Editing a minibinder against a periplasmic heavy metal sensor

The target is a periplasmic heavy metal sensor from Acetobacteraceae: MIRADGSPVLLKGLLGASLALNLVLGGVLWWRSGPDLPPVSRMQAHLERILPEPDRSVFQRSMEKGRPGYEAARAAVRESHAAVRAALTREPFDPAALRAAMAASRERWGEFGRLFEDSLATGLTAVSPEGRRLIAEDMARDSRRHRGERD

The binder starts from this sequence: DEDEDEDEELEAIEDEIMYQAMMFRYRGGDPDDFMEEMEELIEEYPEDVAAEAILMAMSAKGYMLERAQ

All the structures and outcomes here are computed predictions, and none has been measured in the lab.

Would Y26->W, in the binder's first helix, be a step backward? Yes, predicted binding worsens. The tyrosine rests against the target's M43, L47, I135 and M139 and hydrogen bonds to its D138. Tryptophan keeps those greasy neighbors and adds L120 and L124, but loses D138, as does the binder's adjacent R27. The extra nonpolar contact apparently cannot replace the polar links, so the starting design remains the parent sequence.

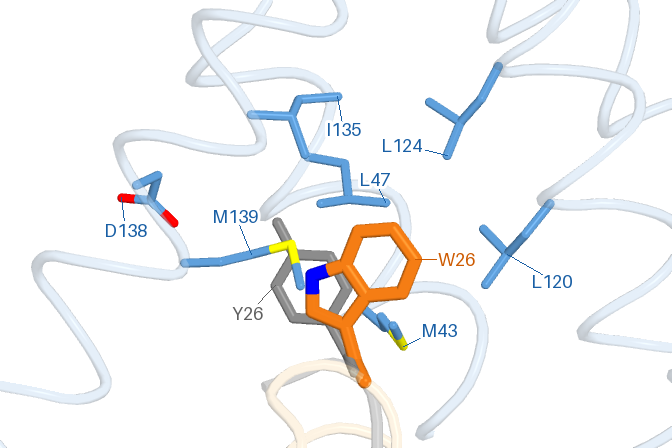
Y26->W near target residues M43, L47, L120, L124 and D138, with the old side chain in gray, the new one in orange and the target's residues in blue. The close-ups each come from a single predicted structure, whose polar contacts are dashed; only those that persist from model to model count as bonds in the text.

True or false: D33->Q, in helix 2, changes binding very little? True, according to the prediction. The aspartate has no stable contact with the target. Glutamine reaches the target's H146 and hydrogen bonds to it, but that link seems to be worth little, and the edit is not kept.

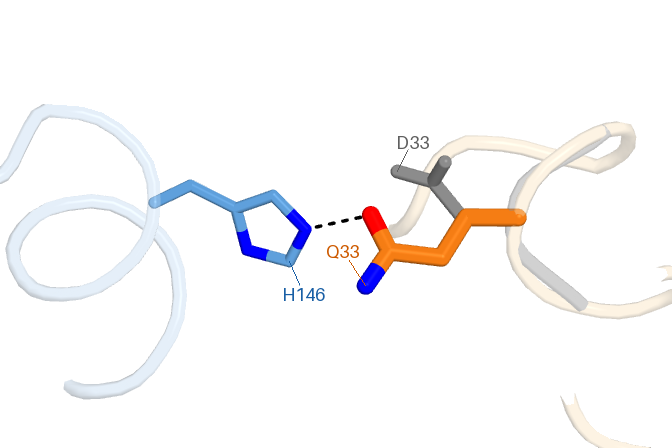
D33->Q beside the target's H146, with the old binder laid onto the new pose.

After M56->Y, in helix 3, does binding go down? No, it is predicted to go up. Methionine touches only the target's H81, while tyrosine also meets V77 and W109. The binder's S59 now reaches W109 too, and its E52 gains a hydrogen bond involving backbone with the target's H81. A broad ring probably covers this partly aromatic surface better than a thin chain does. Y56 joins the parent sequence.

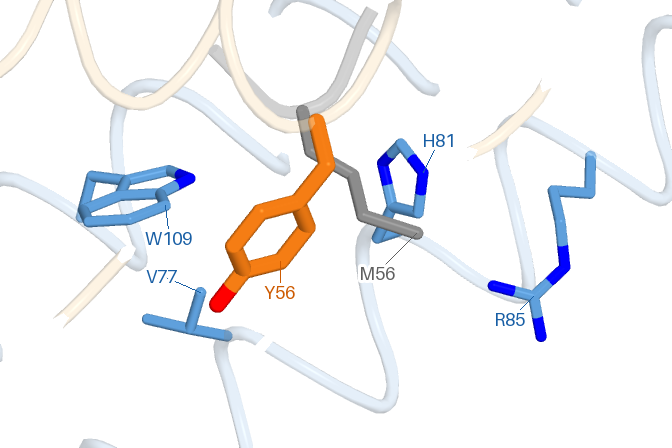
M56->Y among the target's V77, H81, R85 and W109.

Would Y26->M set the binder back? Yes, modelled binding worsens sharply. Methionine still touches the target's M43, L47 and M139, but gives up I135 and D138, and the binder's R27 again loses its salt bridge. Taken with the tryptophan result, this suggests that the site wants both an aromatic ring and tyrosine's hydroxyl. Y26 stays.

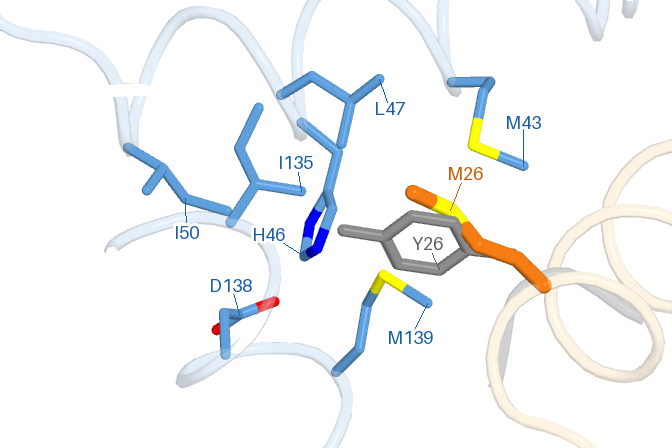
Y26->M with the target's M43, L47, I135, D138 and M139.

True or false: compared with the parent sequence, E37->A makes little difference? True, predicted binding is about the same. Neither side chain at this helix 2 position holds a lasting contact with the target, so removing the charge probably costs the interface nothing. The edit is left out.

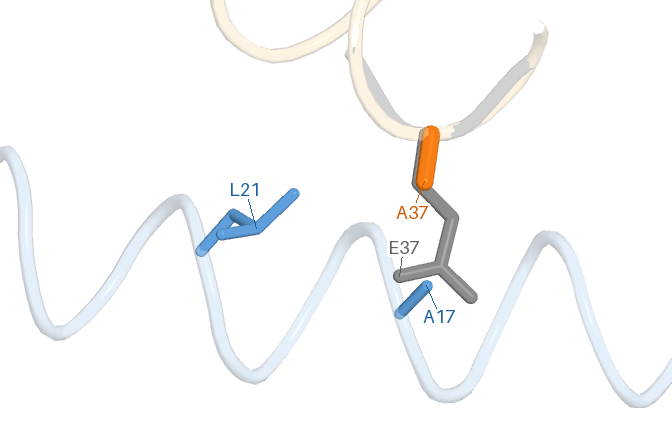
E37->A with the target's A17 and L21, the old binder overlaid on the new pose.

Does binding drop after Y19->H, in helix 1? Yes, the predicted drop is large. Tyrosine lies against the target's P39, R42 and M43, and histidine keeps only P39 and R42. The binder also moves, with its R27 leaving the target's D138 and M139 for D142. The smaller, more polar ring seems unable to hold the helix against M43, and the parent sequence keeps Y19.

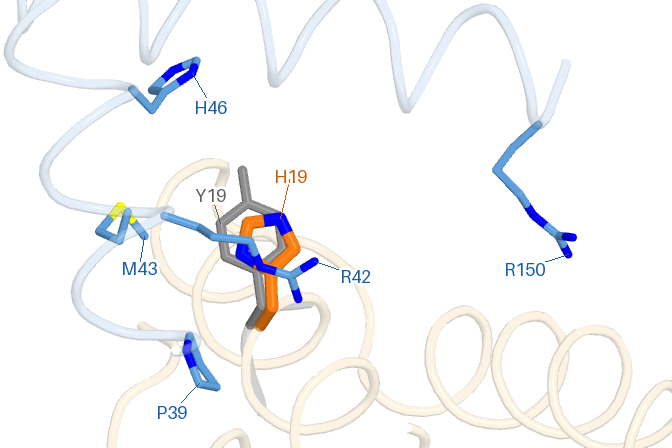
Y19->H beside the target's P39, R42, M43 and H46.

Would R25->M, further along helix 1, be a step backward? Yes, computed binding weakens. Arginine forms a salt bridge with the target's E117, whereas methionine finds no consistent partner. A neutral chain has little to offer a carboxylate, which likely explains the loss. R25 is retained.

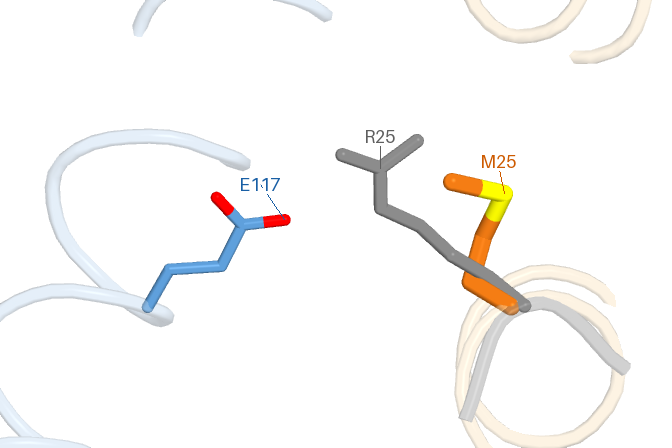
R25->M near the target's E117.

True or false: Y56->G leaves binding much as it is? False, predicted binding deteriorates badly. Where tyrosine covers the target's V77, H81 and W109, glycine only grazes the latter two, and the binder settles differently. Glycine also tends to destabilize helices. Across glycine, methionine and tyrosine, more bulk appears to suit this position, so Y56 remains.

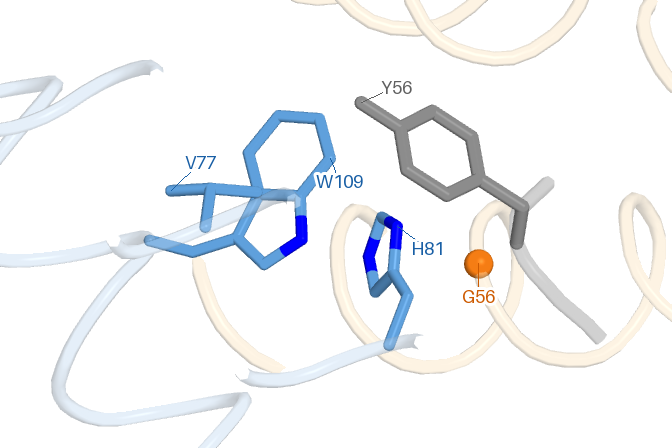
Y56->G with the target's V77, H81 and W109.

After M23->A, in helix 1, does binding go down? Yes, it falls in the prediction. Methionine leans on the target's M43 and H46, while alanine hardly reaches M43. The binder repositions, and its Y26 loses M43 too. The longer chain probably helps seat this whole stretch of helix, and the edit is dropped.

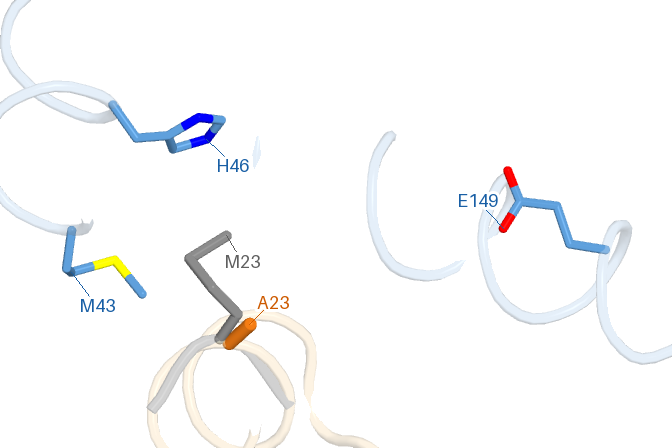
M23->A near the target's M43 and H46.

Would E11->M, early in helix 1, cost the binder anything? Yes, binding is expected to weaken. Both side chains touch the target's R78, so the local contacts do not explain the result, though glutamate may suit that positive neighbor better. The binder's distant R27 also loses its bridge to the target's D138, a change too common among these candidates to say much about this one. E11 stays.

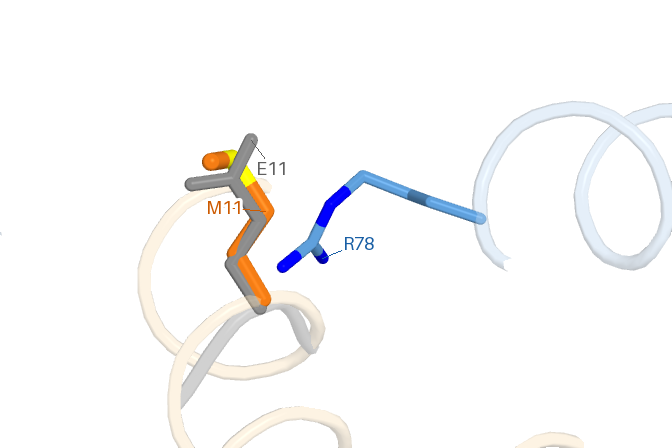
E11->M beside the target's R78, with the old binder superimposed on the new pose.

True or false: R27->D, in helix 1, has little effect on binding? False, the modelled loss is severe. Although arginine sits near the target's positive R141, it makes a salt bridge and a backbone hydrogen bond with D138 and touches M139 and S143. Aspartate holds only S143, through a hydrogen bond, and the binder is displaced. Reversing the charge plausibly turns attraction to D138 into repulsion, so R27 is kept.

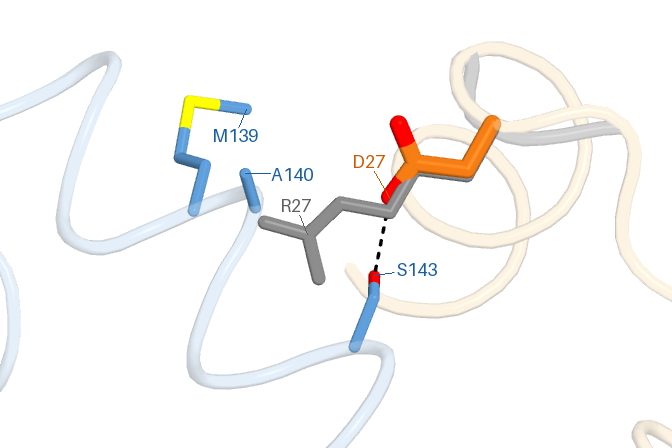
R27->D with the target's M139, A140 and S143, the old binder laid onto the new pose.

Does E16->N, also in helix 1, bring binding down? Yes, predicted binding declines. Glutamate's salt bridge with the target's R42 becomes a neutral hydrogen bond, and the binder sits differently. Asparagine is shorter and uncharged, and either difference could weaken its hold on the arginine. The parent sequence keeps E16.

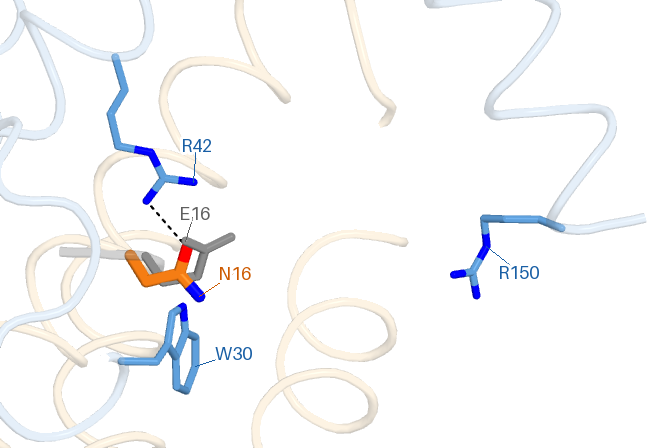
E16->N with the target's W30, R42 and R150.

Would Y26->R be a step backward? Yes, a very large one in the prediction. No reliable bound arrangement emerges, so there are no new contacts to compare. Arginine could in principle pair with the target's D138, but it would likely bring a charge among M43, L47, I135 and M139, where tyrosine puts its ring. Y26 holds its place.

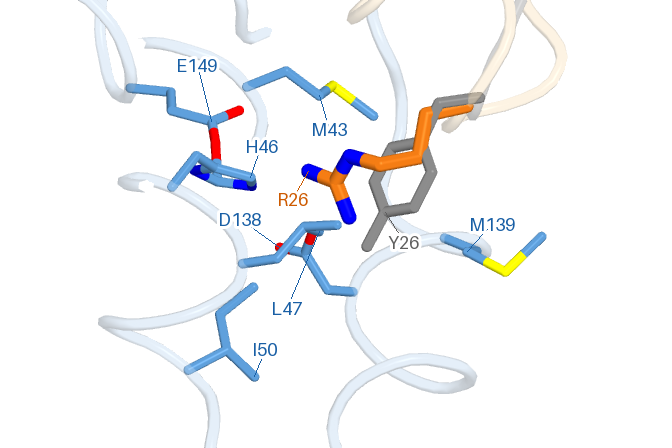
Y26->R laid onto the earlier design's pose, among the target's M43, L47, D138 and M139.

True or false: M23->Y hardly alters binding? False, computed binding deteriorates. Tyrosine keeps the target's H46 and adds a hydrogen bond to D142, but lets go of M43. Since alanine also loosens that contact, methionine's flexible reach to M43 may matter more than size alone. The edit is set aside.

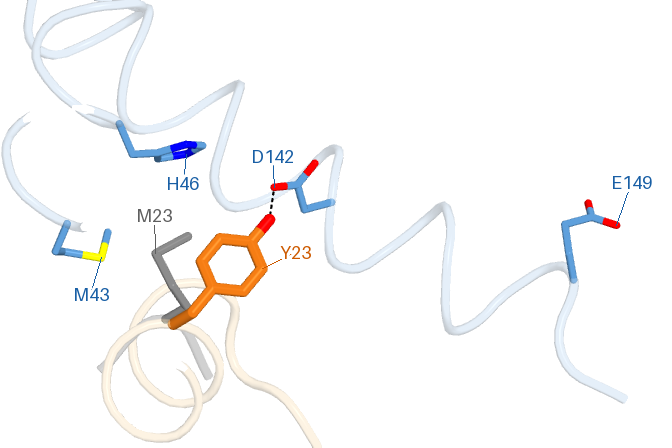
M23->Y with the target's M43, H46 and D142.

After S59->F, in helix 3, does binding go down? No, predicted binding rises instead. Serine touches only the target's W109, while phenylalanine nestles among H81, M102, S105, R106 and W109. The binder's E52 loses its hydrogen bond to the target's H81, and its E11 gains one to R78. The ring probably fills space that serine leaves empty, burying more nonpolar surface. F59 enters the parent sequence alongside Y56.

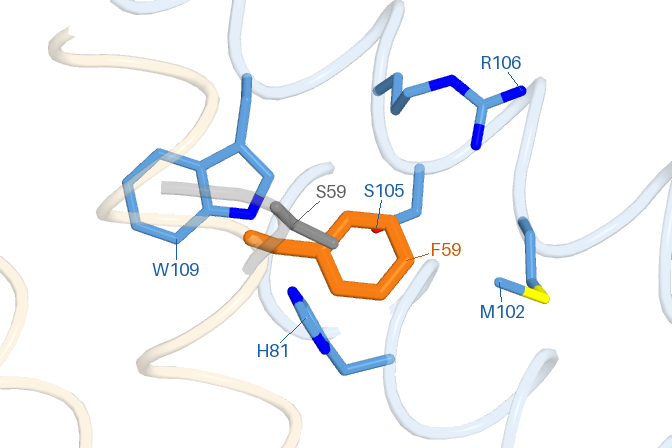
S59->F among the target's H81, M102, S105, R106 and W109.

Would A60->E, the next position along, set the binder back? Yes, the prediction is much worse. Alanine sits against the target's W109, and with glutamate the binder has no convincing placement at all. A larger, charged side chain may simply not fit against the tryptophan ring, so A60 stays.

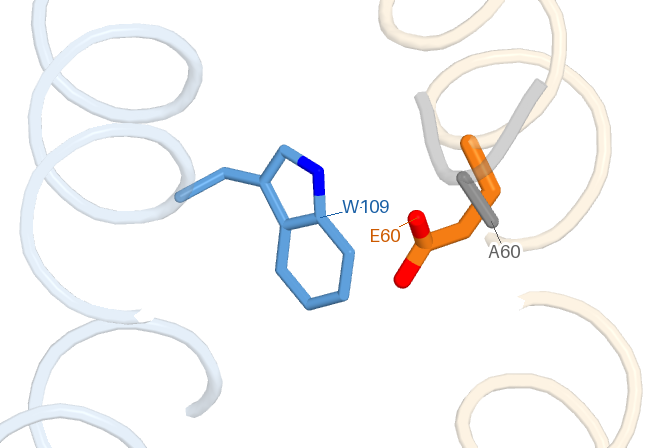
A60->E beside the target's W109.

True or false: A21->M, in helix 1, changes binding very little? True, modelled binding stays level. Alanine has no persistent target contact in the parent sequence, while methionine reaches the target's W109 and F112. But the binder moves, its M22 slipping off the target's M43 and its Y56 off V77. The gains and losses seem to cancel, and the edit is not adopted.

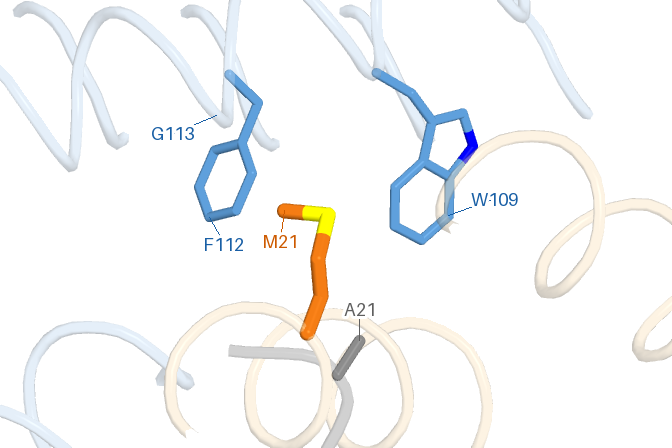
A21->M near the target's W109, F112 and G113.

The best design carries M56->Y and S59->F, and is predicted to bind far better than the starting one, with a confidently modelled interface: DEDEDEDEELEAIEDEIMYQAMMFRYRGGDPDDFMEEMEELIEEYPEDVAAEAILYAMFAKGYMLERAQ

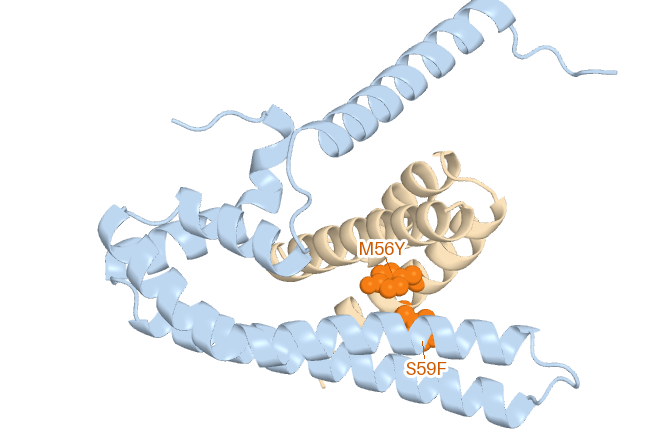
The final complex, with the target in pale blue, the binder in pale orange and the side chains that differ from the start as orange spheres.

The predictions favor a binder that meets this target with helices 1 and 3. On helix 3, they favor aromatic rings at binder positions 56 and 59, covering the surface around the target's H81 and W109, with a small alanine beside them at 60. On helix 1, they favor the binder's Y19, M23 and Y26 around the target's M43, with Y26 also hydrogen bonding to D138. The binder's M18 and M22 add nonpolar contact with the target's P39 and F112, though neither is tested by an edit.

Around that core, the predictions favor complementary charges: the binder's E11 near the target's R78, E16 with R42, R25 with E117 and R27 with D138. They argue against removing or reversing those charges, shrinking the core side chains, enlarging positions 23 or 26, and putting a charge at 26 or 60. The edits at 21, 33 and 37 offer no predicted benefit, even where they add contacts.